# Substitutions in a nanobody against UPF0102 protein AVO39_08210

The nanobody covers a patch of the bacterial UPF0102 protein AVO39_08210 where a helix, strands and neighbouring loops meet. This surface mixes hydrophobic side chains with charged ones and exposed backbone.

Target sequence: MVTAKSTGGPSRLPSANRDRGLLGEKIAARYLQKQGYCILSSNYRCVFGEIDIIARDGDEIVFVEVKSRTSSTFGDPEVSVTLSKQKKLSRTALRYLEDHDLCGRKARFDVLAVRMTSRENTIHHIRDAFELAL

Starting nanobody: EVQLQASGGGLVQAGGSLRLSCAASRSIVKAILLGWYRQAPGKQRELVASIGSYLKTKYPDSVKGRFAISRDNAENTVYLQMNSLKPEDTAVYYCNTFFLSGRQFWGQGTQVTVSS

The two are predicted to dock like this:
Amino acid sequence: MVTAKSTGGPSRLPSANRDRGLLGEKIAARYLQKQGYCILSSNYRCVFGEIDIIARDGDEIVFVEVKSRTSSTFGDPEVSVTLSKQKKLSRTALRYLEDHDLCGRKARFDVLAVRMTSRENTIHHIRDAFELAL
Amino acid sequence: EVQLQASGGGLVQAGGSLRLSCAASRSIVKAILLGWYRQAPGKQRELVASIGSYLKTKYPDSVKGRFAISRDNAENTVYLQMNSLKPEDTAVYYCNTFFLSGRQFWGQGTQVTVSS
């Protein structure tokens, strides 16, 4: 009798999570482009943190946090952003605006939740997900 | 709703100095741009100085080197130090706050008159 051996292969290695995150960001960027946004920057980084996508919606600057997951779902409020992350995103966004002389432009923070399955990808777009947090 | 009160204007001789203050009724820490503007009779309102959240400043050439903007977030106040004043600096000076949402608020003006 052969016992089924669980290989114990990791379900979420750092490199696998990175690959899913990068794919999710590509899906999110394409979605935004289809919605008429102009992508200004991807994976913007500064000393305060990083922002997955920076886009323009008409004359408004949009800072986007992309959240990716597969079909394996245990109740995670995937669209929420912790206060600590909100502060990092806020500080990073202000650096971007100041460095690009965009401080006189209206701006907002959005969340894109990307669910990836073998058959399809779905997107939940939360506009104005949180206010500037400092 | 942010109410702004500008003060510190007055009559000064050419070459003199003035310091303008703009007190805000609420915290300005989240204002992403603060500014001073001026309007002389018969002219359009023009930017005189601006300061961002990370203290990057901007000045038009007409005042660069003579004027200095600063922000004091703890006191909810914006300042404009004006040195080496010239008669052409005569105007009503206005302060402004700009927020991420696109909302902005203006103070009432304070008159600056520079005599020759």

All structures and effects here are computed predictions, and none has been confirmed by experiment. Numbering runs sequentially along each chain, without an antibody scheme. Substituted positions belong to the binder, and the residues they contact belong to the target. Each mutant is built on and compared with the current lead, initially the starting nanobody.

## L to G at position 55, L to F at position 100

L55 in CDR2 grazes target E98. L100 in CDR3 rests against target A107, F109 and L132, sharing a backbone hydrogen bond with A107. Predicted affinity rises, and this mutant becomes the current lead. F100 keeps those contacts and adds F63, L94, L97 and R108, while the G55 backbone bonds to E98. The ring probably fills this largely hydrophobic patch better, though either substitution may contribute.

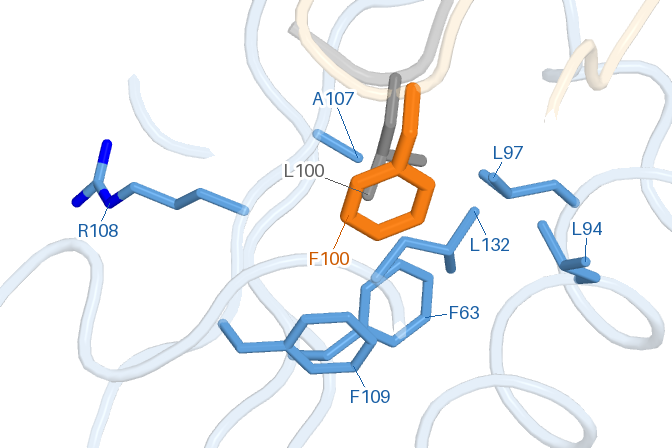
L to F at position 100, with the old side chain gray, the new one orange, and target residues including F63, L97 and F109 blue. In every panel, a dashed line is a polar contact in that particular model; the text follows the consensus of the predictions, so the two can differ.

## L to M at position 33, G to W at position 102

L33 in CDR1 touches target C103, and G102 only brushes K106. The predicted loss is large. The mutant cannot be placed reliably on the target, so no contacts explain it.

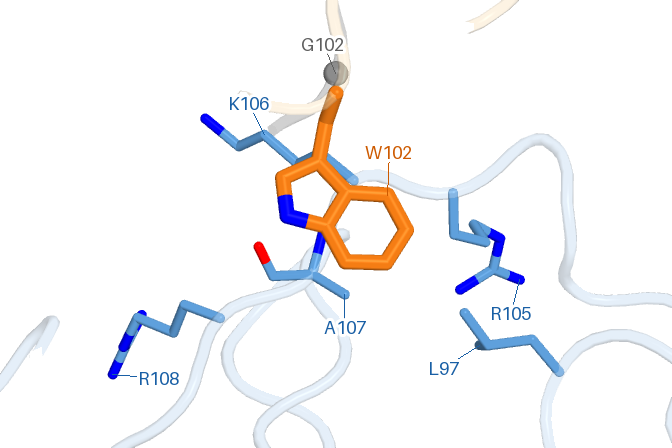
G to W at position 102, overlaid on the earlier pose near target R105, K106 and A107.

## S to F at position 53, K to S at position 58

S53 touches target L94 and bonds to E98 through its backbone, while K58 forms a salt bridge with D101. Predicted affinity is essentially unchanged, and the lead stays. F53 additionally reaches L134, binder K30 shifts its packing from L132 to L134, and the salt bridge disappears. These changes may offset one another.

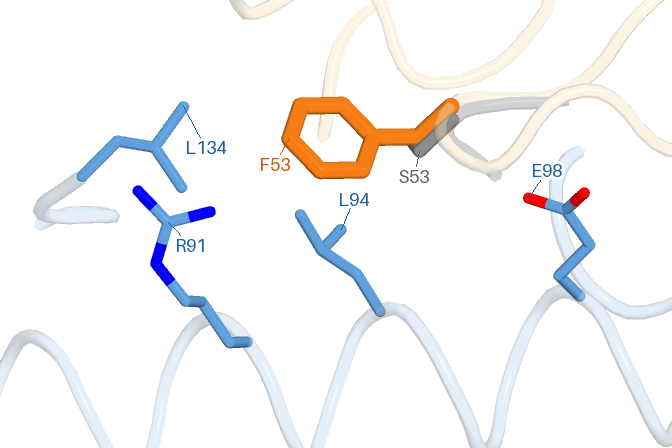
S to F at position 53, beside target L94, E98 and L134.

## Y to T at position 54, S to N at position 101

Y54 lies against target F48, L94, R95 and E98 and hydrogen-bonds to the R91 backbone. S101 skims K106 and A107. The predicted effect is strongly negative. T54 contacts only E98, binder G55 and K56 lose their backbone bonds to it, and N101 remains peripheral. Threonine is probably too small to cover the helix as the ring does.

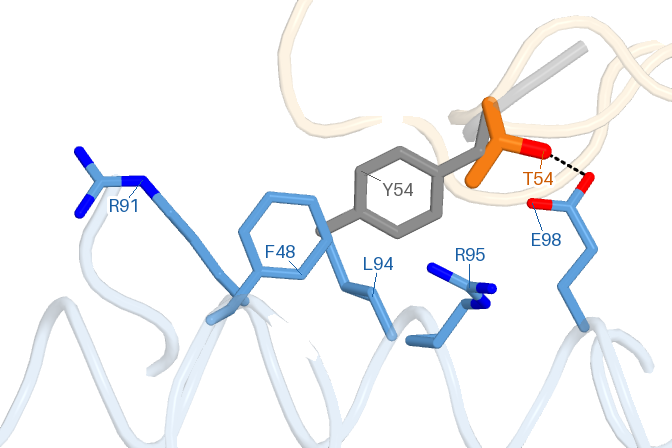
Y to T at position 54, with target F48, R95 and E98.

## G to N at position 52, Y to F at position 54

G52 scarcely meets target E98, while Y54 covers F48 and the helix. Predicted affinity falls sharply. N52 hydrogen-bonds to E98 and F54 retains the ring's packing, but the R91 bond goes, as do the backbone bonds from positions 53 and 54 to E98. A side chain at 52 may displace the loop, although its effect is not isolated.

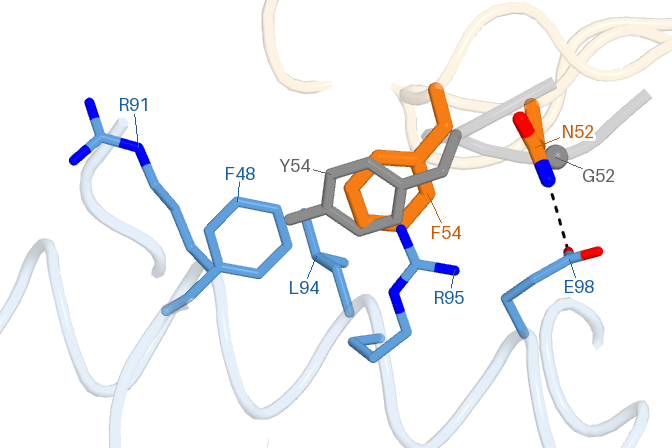
Y to F at position 54 and G to N at position 52, near target F48, R91 and E98.

## I to Y at position 32, L to W at position 33

I32 touches target L94 and C103, and L33 also meets C103. A large predicted loss follows. Y32 adds L97 and bonds to the G104 and R105 backbone, W33 keeps C103, and binder F98 loses C103. Two bulky rings may crowd this target loop despite the added bonds.

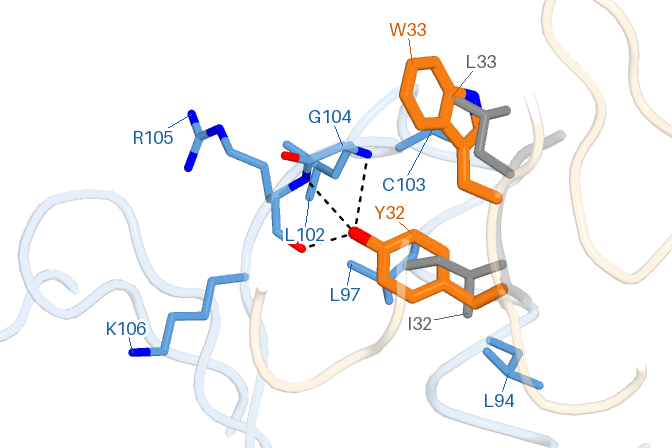
I to Y at position 32 and L to W at position 33, around target C103, G104 and R105.

## F to K at position 98, F to M at position 100

Binder F98 lies along target C103, G104 and R105, and F100 occupies the hydrophobic patch. The predicted effect is neutral, so neither substitution is kept. K98 merely grazes G104, and M100 retains only A107, F109 and L132. The thinner contacts do not explain this tolerance.

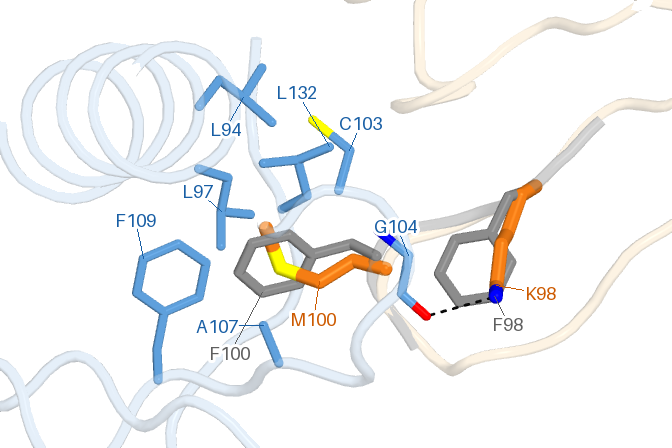
F to M at position 100 and F to K at position 98, with target G104, A107 and F109.

## K to R at position 30, F to L at position 100

K30 touches target L132 and bonds to its backbone, while F100 reaches from L132 to the helix. Predicted affinity falls. R30 preserves the lysine's contacts, but L100 gives up F63, L94, L97 and R108. Reduced packing may contribute, though the methionine mutant loses the same contacts without a net cost.

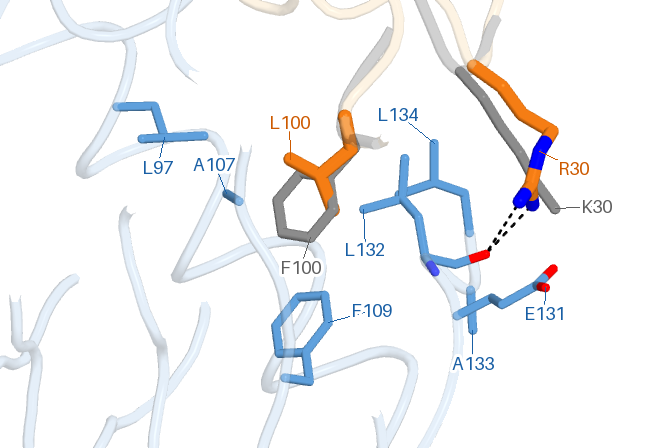
F to L at position 100 and K to R at position 30, beside target A107, F109 and L132.

## I to M at position 32, F to Y at position 100

I32 contacts target L94 and C103, and F100 sits among F63, L97 and F109. The result is a large predicted loss, with no dependable placement of the binder. A hydroxyl may suit the hydrophobic patch poorly, but there are no contacts to confirm this.

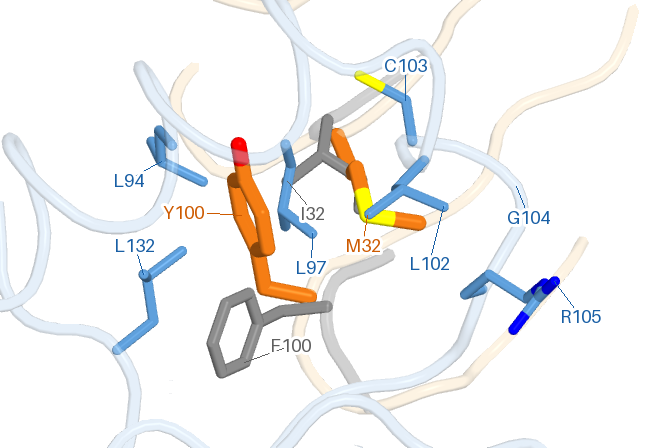
F to Y at position 100 and I to M at position 32, overlaid on the earlier pose near target L94, L97 and C103.

## K to L at position 30, I to V at position 32, Y to F at position 54

K30 and Y54 bond to the target backbone at L132 and R91, respectively, and I32 touches L94 and C103. Predicted affinity holds level, leaving the lead in place. Both bonds vanish, yet all three positions keep their packing and L30 adds L134. This suggests the Y54 ring matters more than its hydroxyl.

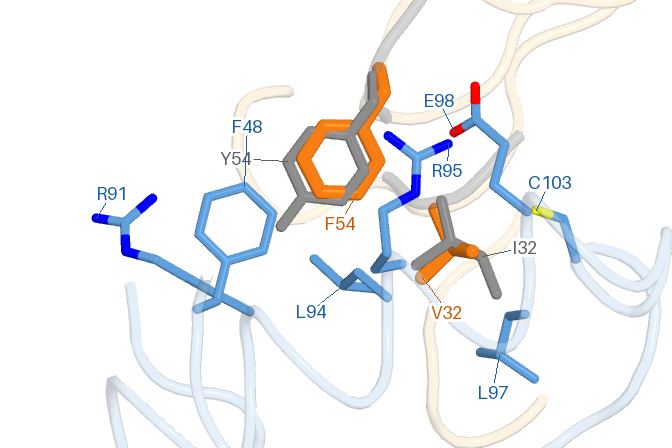
Y to F at position 54 and I to V at position 32, with target F48, L94 and C103.

## G to A at position 52, S to K at position 53

G52 lies at the edge of target E98, while S53 bonds to it and touches L94. The predicted effect is negative. A52 now rests on E98, but K53 loses both the bond and the firm packing. The loop may fit the helix less closely.

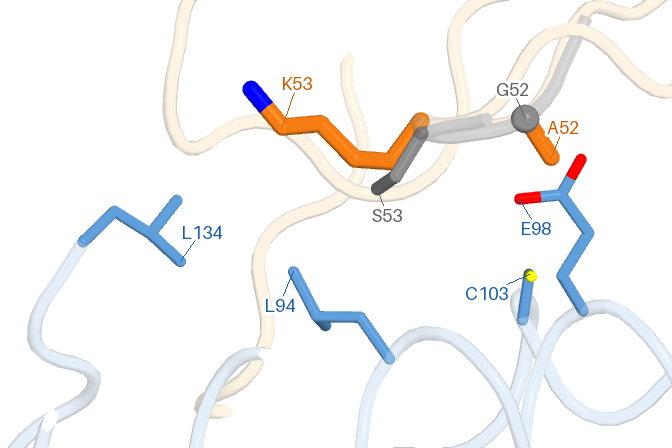
S to K at position 53 and G to A at position 52, near target L94 and E98.

## Y to L at position 54, F to L at position 98, G to P at position 102

Y54 covers the target helix, F98 lines C103 to R105, and G102 brushes K106. Predicted affinity falls steeply. P102 gains packing from G104 to K106, but L54 loses E98, L98 keeps only C103, and binder K30 and L33 disengage. Removing both rings may unsettle the whole interface.

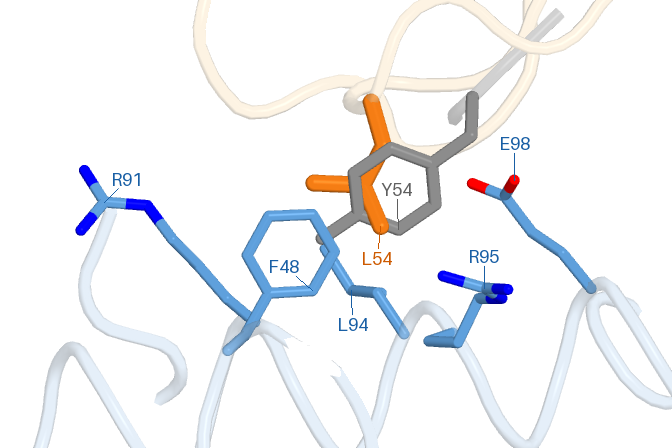
Y to L at position 54, beside target F48, L94 and R95.

## V to F at position 29, S to I at position 53, F to Y at position 100

V29 grazes target L134, S53 meets L94 and E98, and F100 pairs with the A107 backbone. This mutant shows a large predicted loss. F29 and I53 leave their contacts unchanged, but Y100 loses F63, L94 and the A107 bond, bonding to the R108 backbone instead. Binder K30 releases L132. Satisfying the hydroxyl may pull the ring out of position.

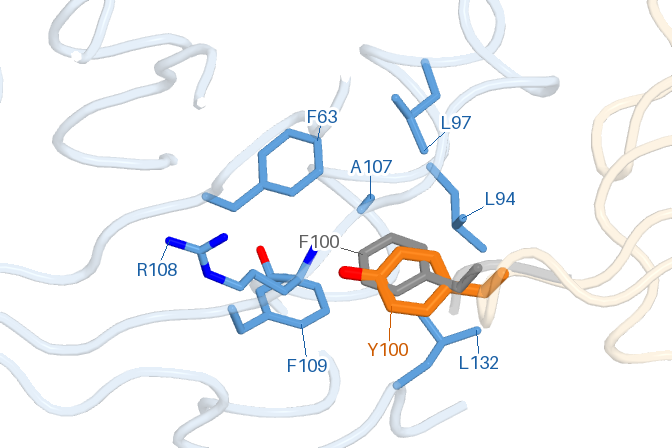
F to Y at position 100, with target F63, A107 and R108.

## S to P at position 53, Y to F at position 54, S to N at position 101

S53 and Y54 both touch target L94 and bond to E98, while S101 skims K106 and A107. There is a predicted gain, and all three enter the current lead. P53 gives up its backbone bond but nestles against L94, E98 and C103. F54 keeps its packing and E98 bond, and N101 stays marginal. Proline plausibly adds nonpolar contact and stiffens the loop, though the gain belongs to the combination.

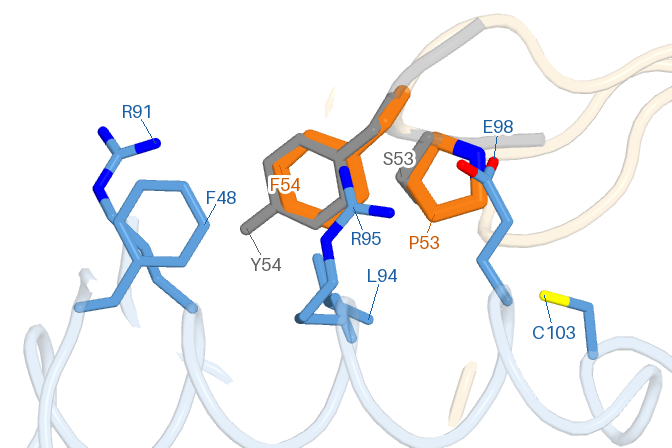
Y to F at position 54 and S to P at position 53, near target L94, E98 and C103.

## I to T at position 32, K to L at position 56

I32 touches target L94 and C103. K56 contacts E98, bonds to it through the backbone, and forms a salt bridge with D101. The predicted effect is positive, and both substitutions carry forward. T32 hydrogen-bonds to the C103 backbone, L56 keeps only the E98 packing, and binder F100 loses L94 while K30 gains L134. A small polar group may suit the exposed loop backbone, but the substitutions are not tested separately.

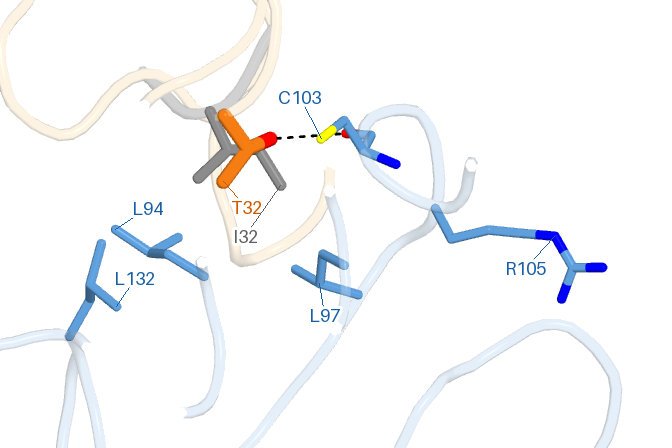
I to T at position 32, beside target L94 and C103.

## P to K at position 53, G to T at position 55, G to Y at position 102

P53 rests on target L94, E98 and C103, while G55 and G102 just reach E98 and K106, respectively. The predicted loss is large. K53 bonds to E98 but packs only against L94, T55 remains peripheral, and Y102 meets G104 and K106. Binder K30 loses L132 and F98 loses R105, suggesting that the added bulk shifts the binder.

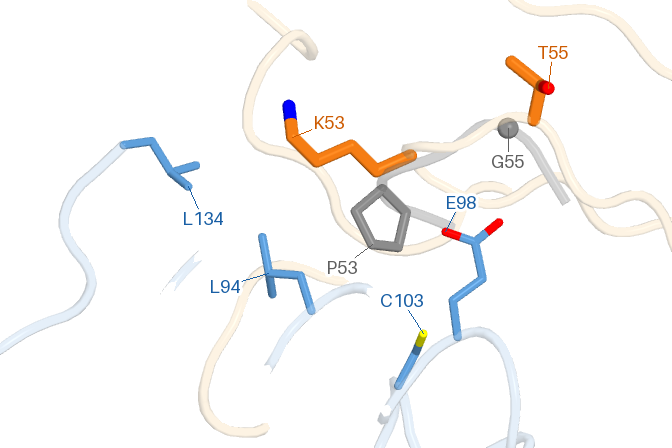
P to K at position 53 and G to T at position 55, with target L94, E98 and C103.

## G to L at position 55, L to S at position 56

G55 grazes target E98, and L56 leans on it. Predicted affinity stays about the same, and the lead is retained. L55 adds little, while S56 gains a backbone bond to E98 and binder P53 loses its packing there, possibly an even trade.

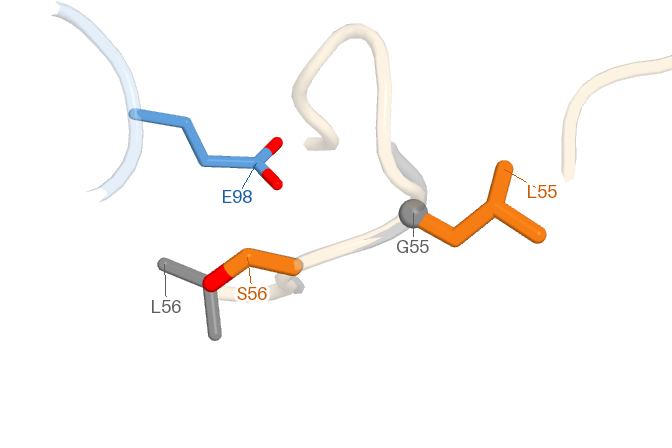
L to S at position 56 and G to L at position 55, beside target E98.

## The final design and what the target wants

The best design is the mutant that introduces T32 and L56, also carrying P53, F54, G55, F100 and N101. It shows a large predicted gain over the start, with a confidently modelled interface.

Final sequence: EVQLQASGGGLVQAGGSLRLSCAASRSIVKATLLGWYRQAPGKQRELVASIGPFGLTKYPDSVKGRFAISRDNAENTVYLQMNSLKPEDTAVYYCNTFFFNGRQFWGQGTQVTVSS

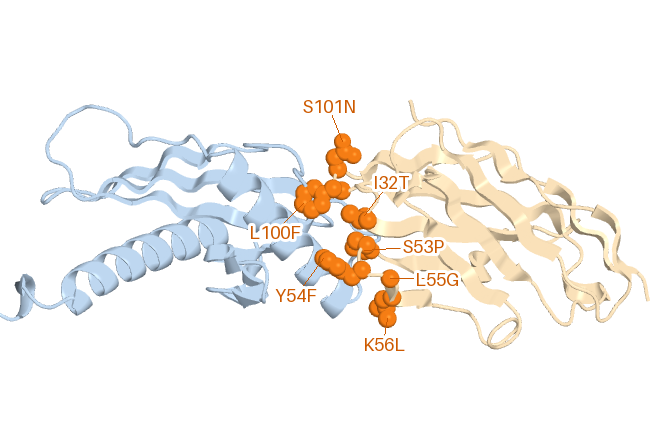
The final complex, with the target pale blue, the binder pale orange and side chains that differ from the start as orange spheres.

The predictions favor two aromatic anchors. Binder position 54 suits F or Y, lying across target F48 and the helix from L94 to E98. Position 100 suits F, which sits among target F63, L97, F109 and L132 while pairing with the A107 backbone, although M is tolerated in one combination.

Around these anchors, the favored combinations put proline at 53 against the helix, a small hydrogen-bonding threonine at 32 beside target C103, and K or L at 30 against L132. Salt bridges to target D101 appear dispensable.

The predictions argue against nonaromatic T or L at 54, tyrosine at 100, lysine at 53, replacing glycine at 52, and paired large rings at 32 and 33. Each of these warnings is inferred from mutants with several substitutions.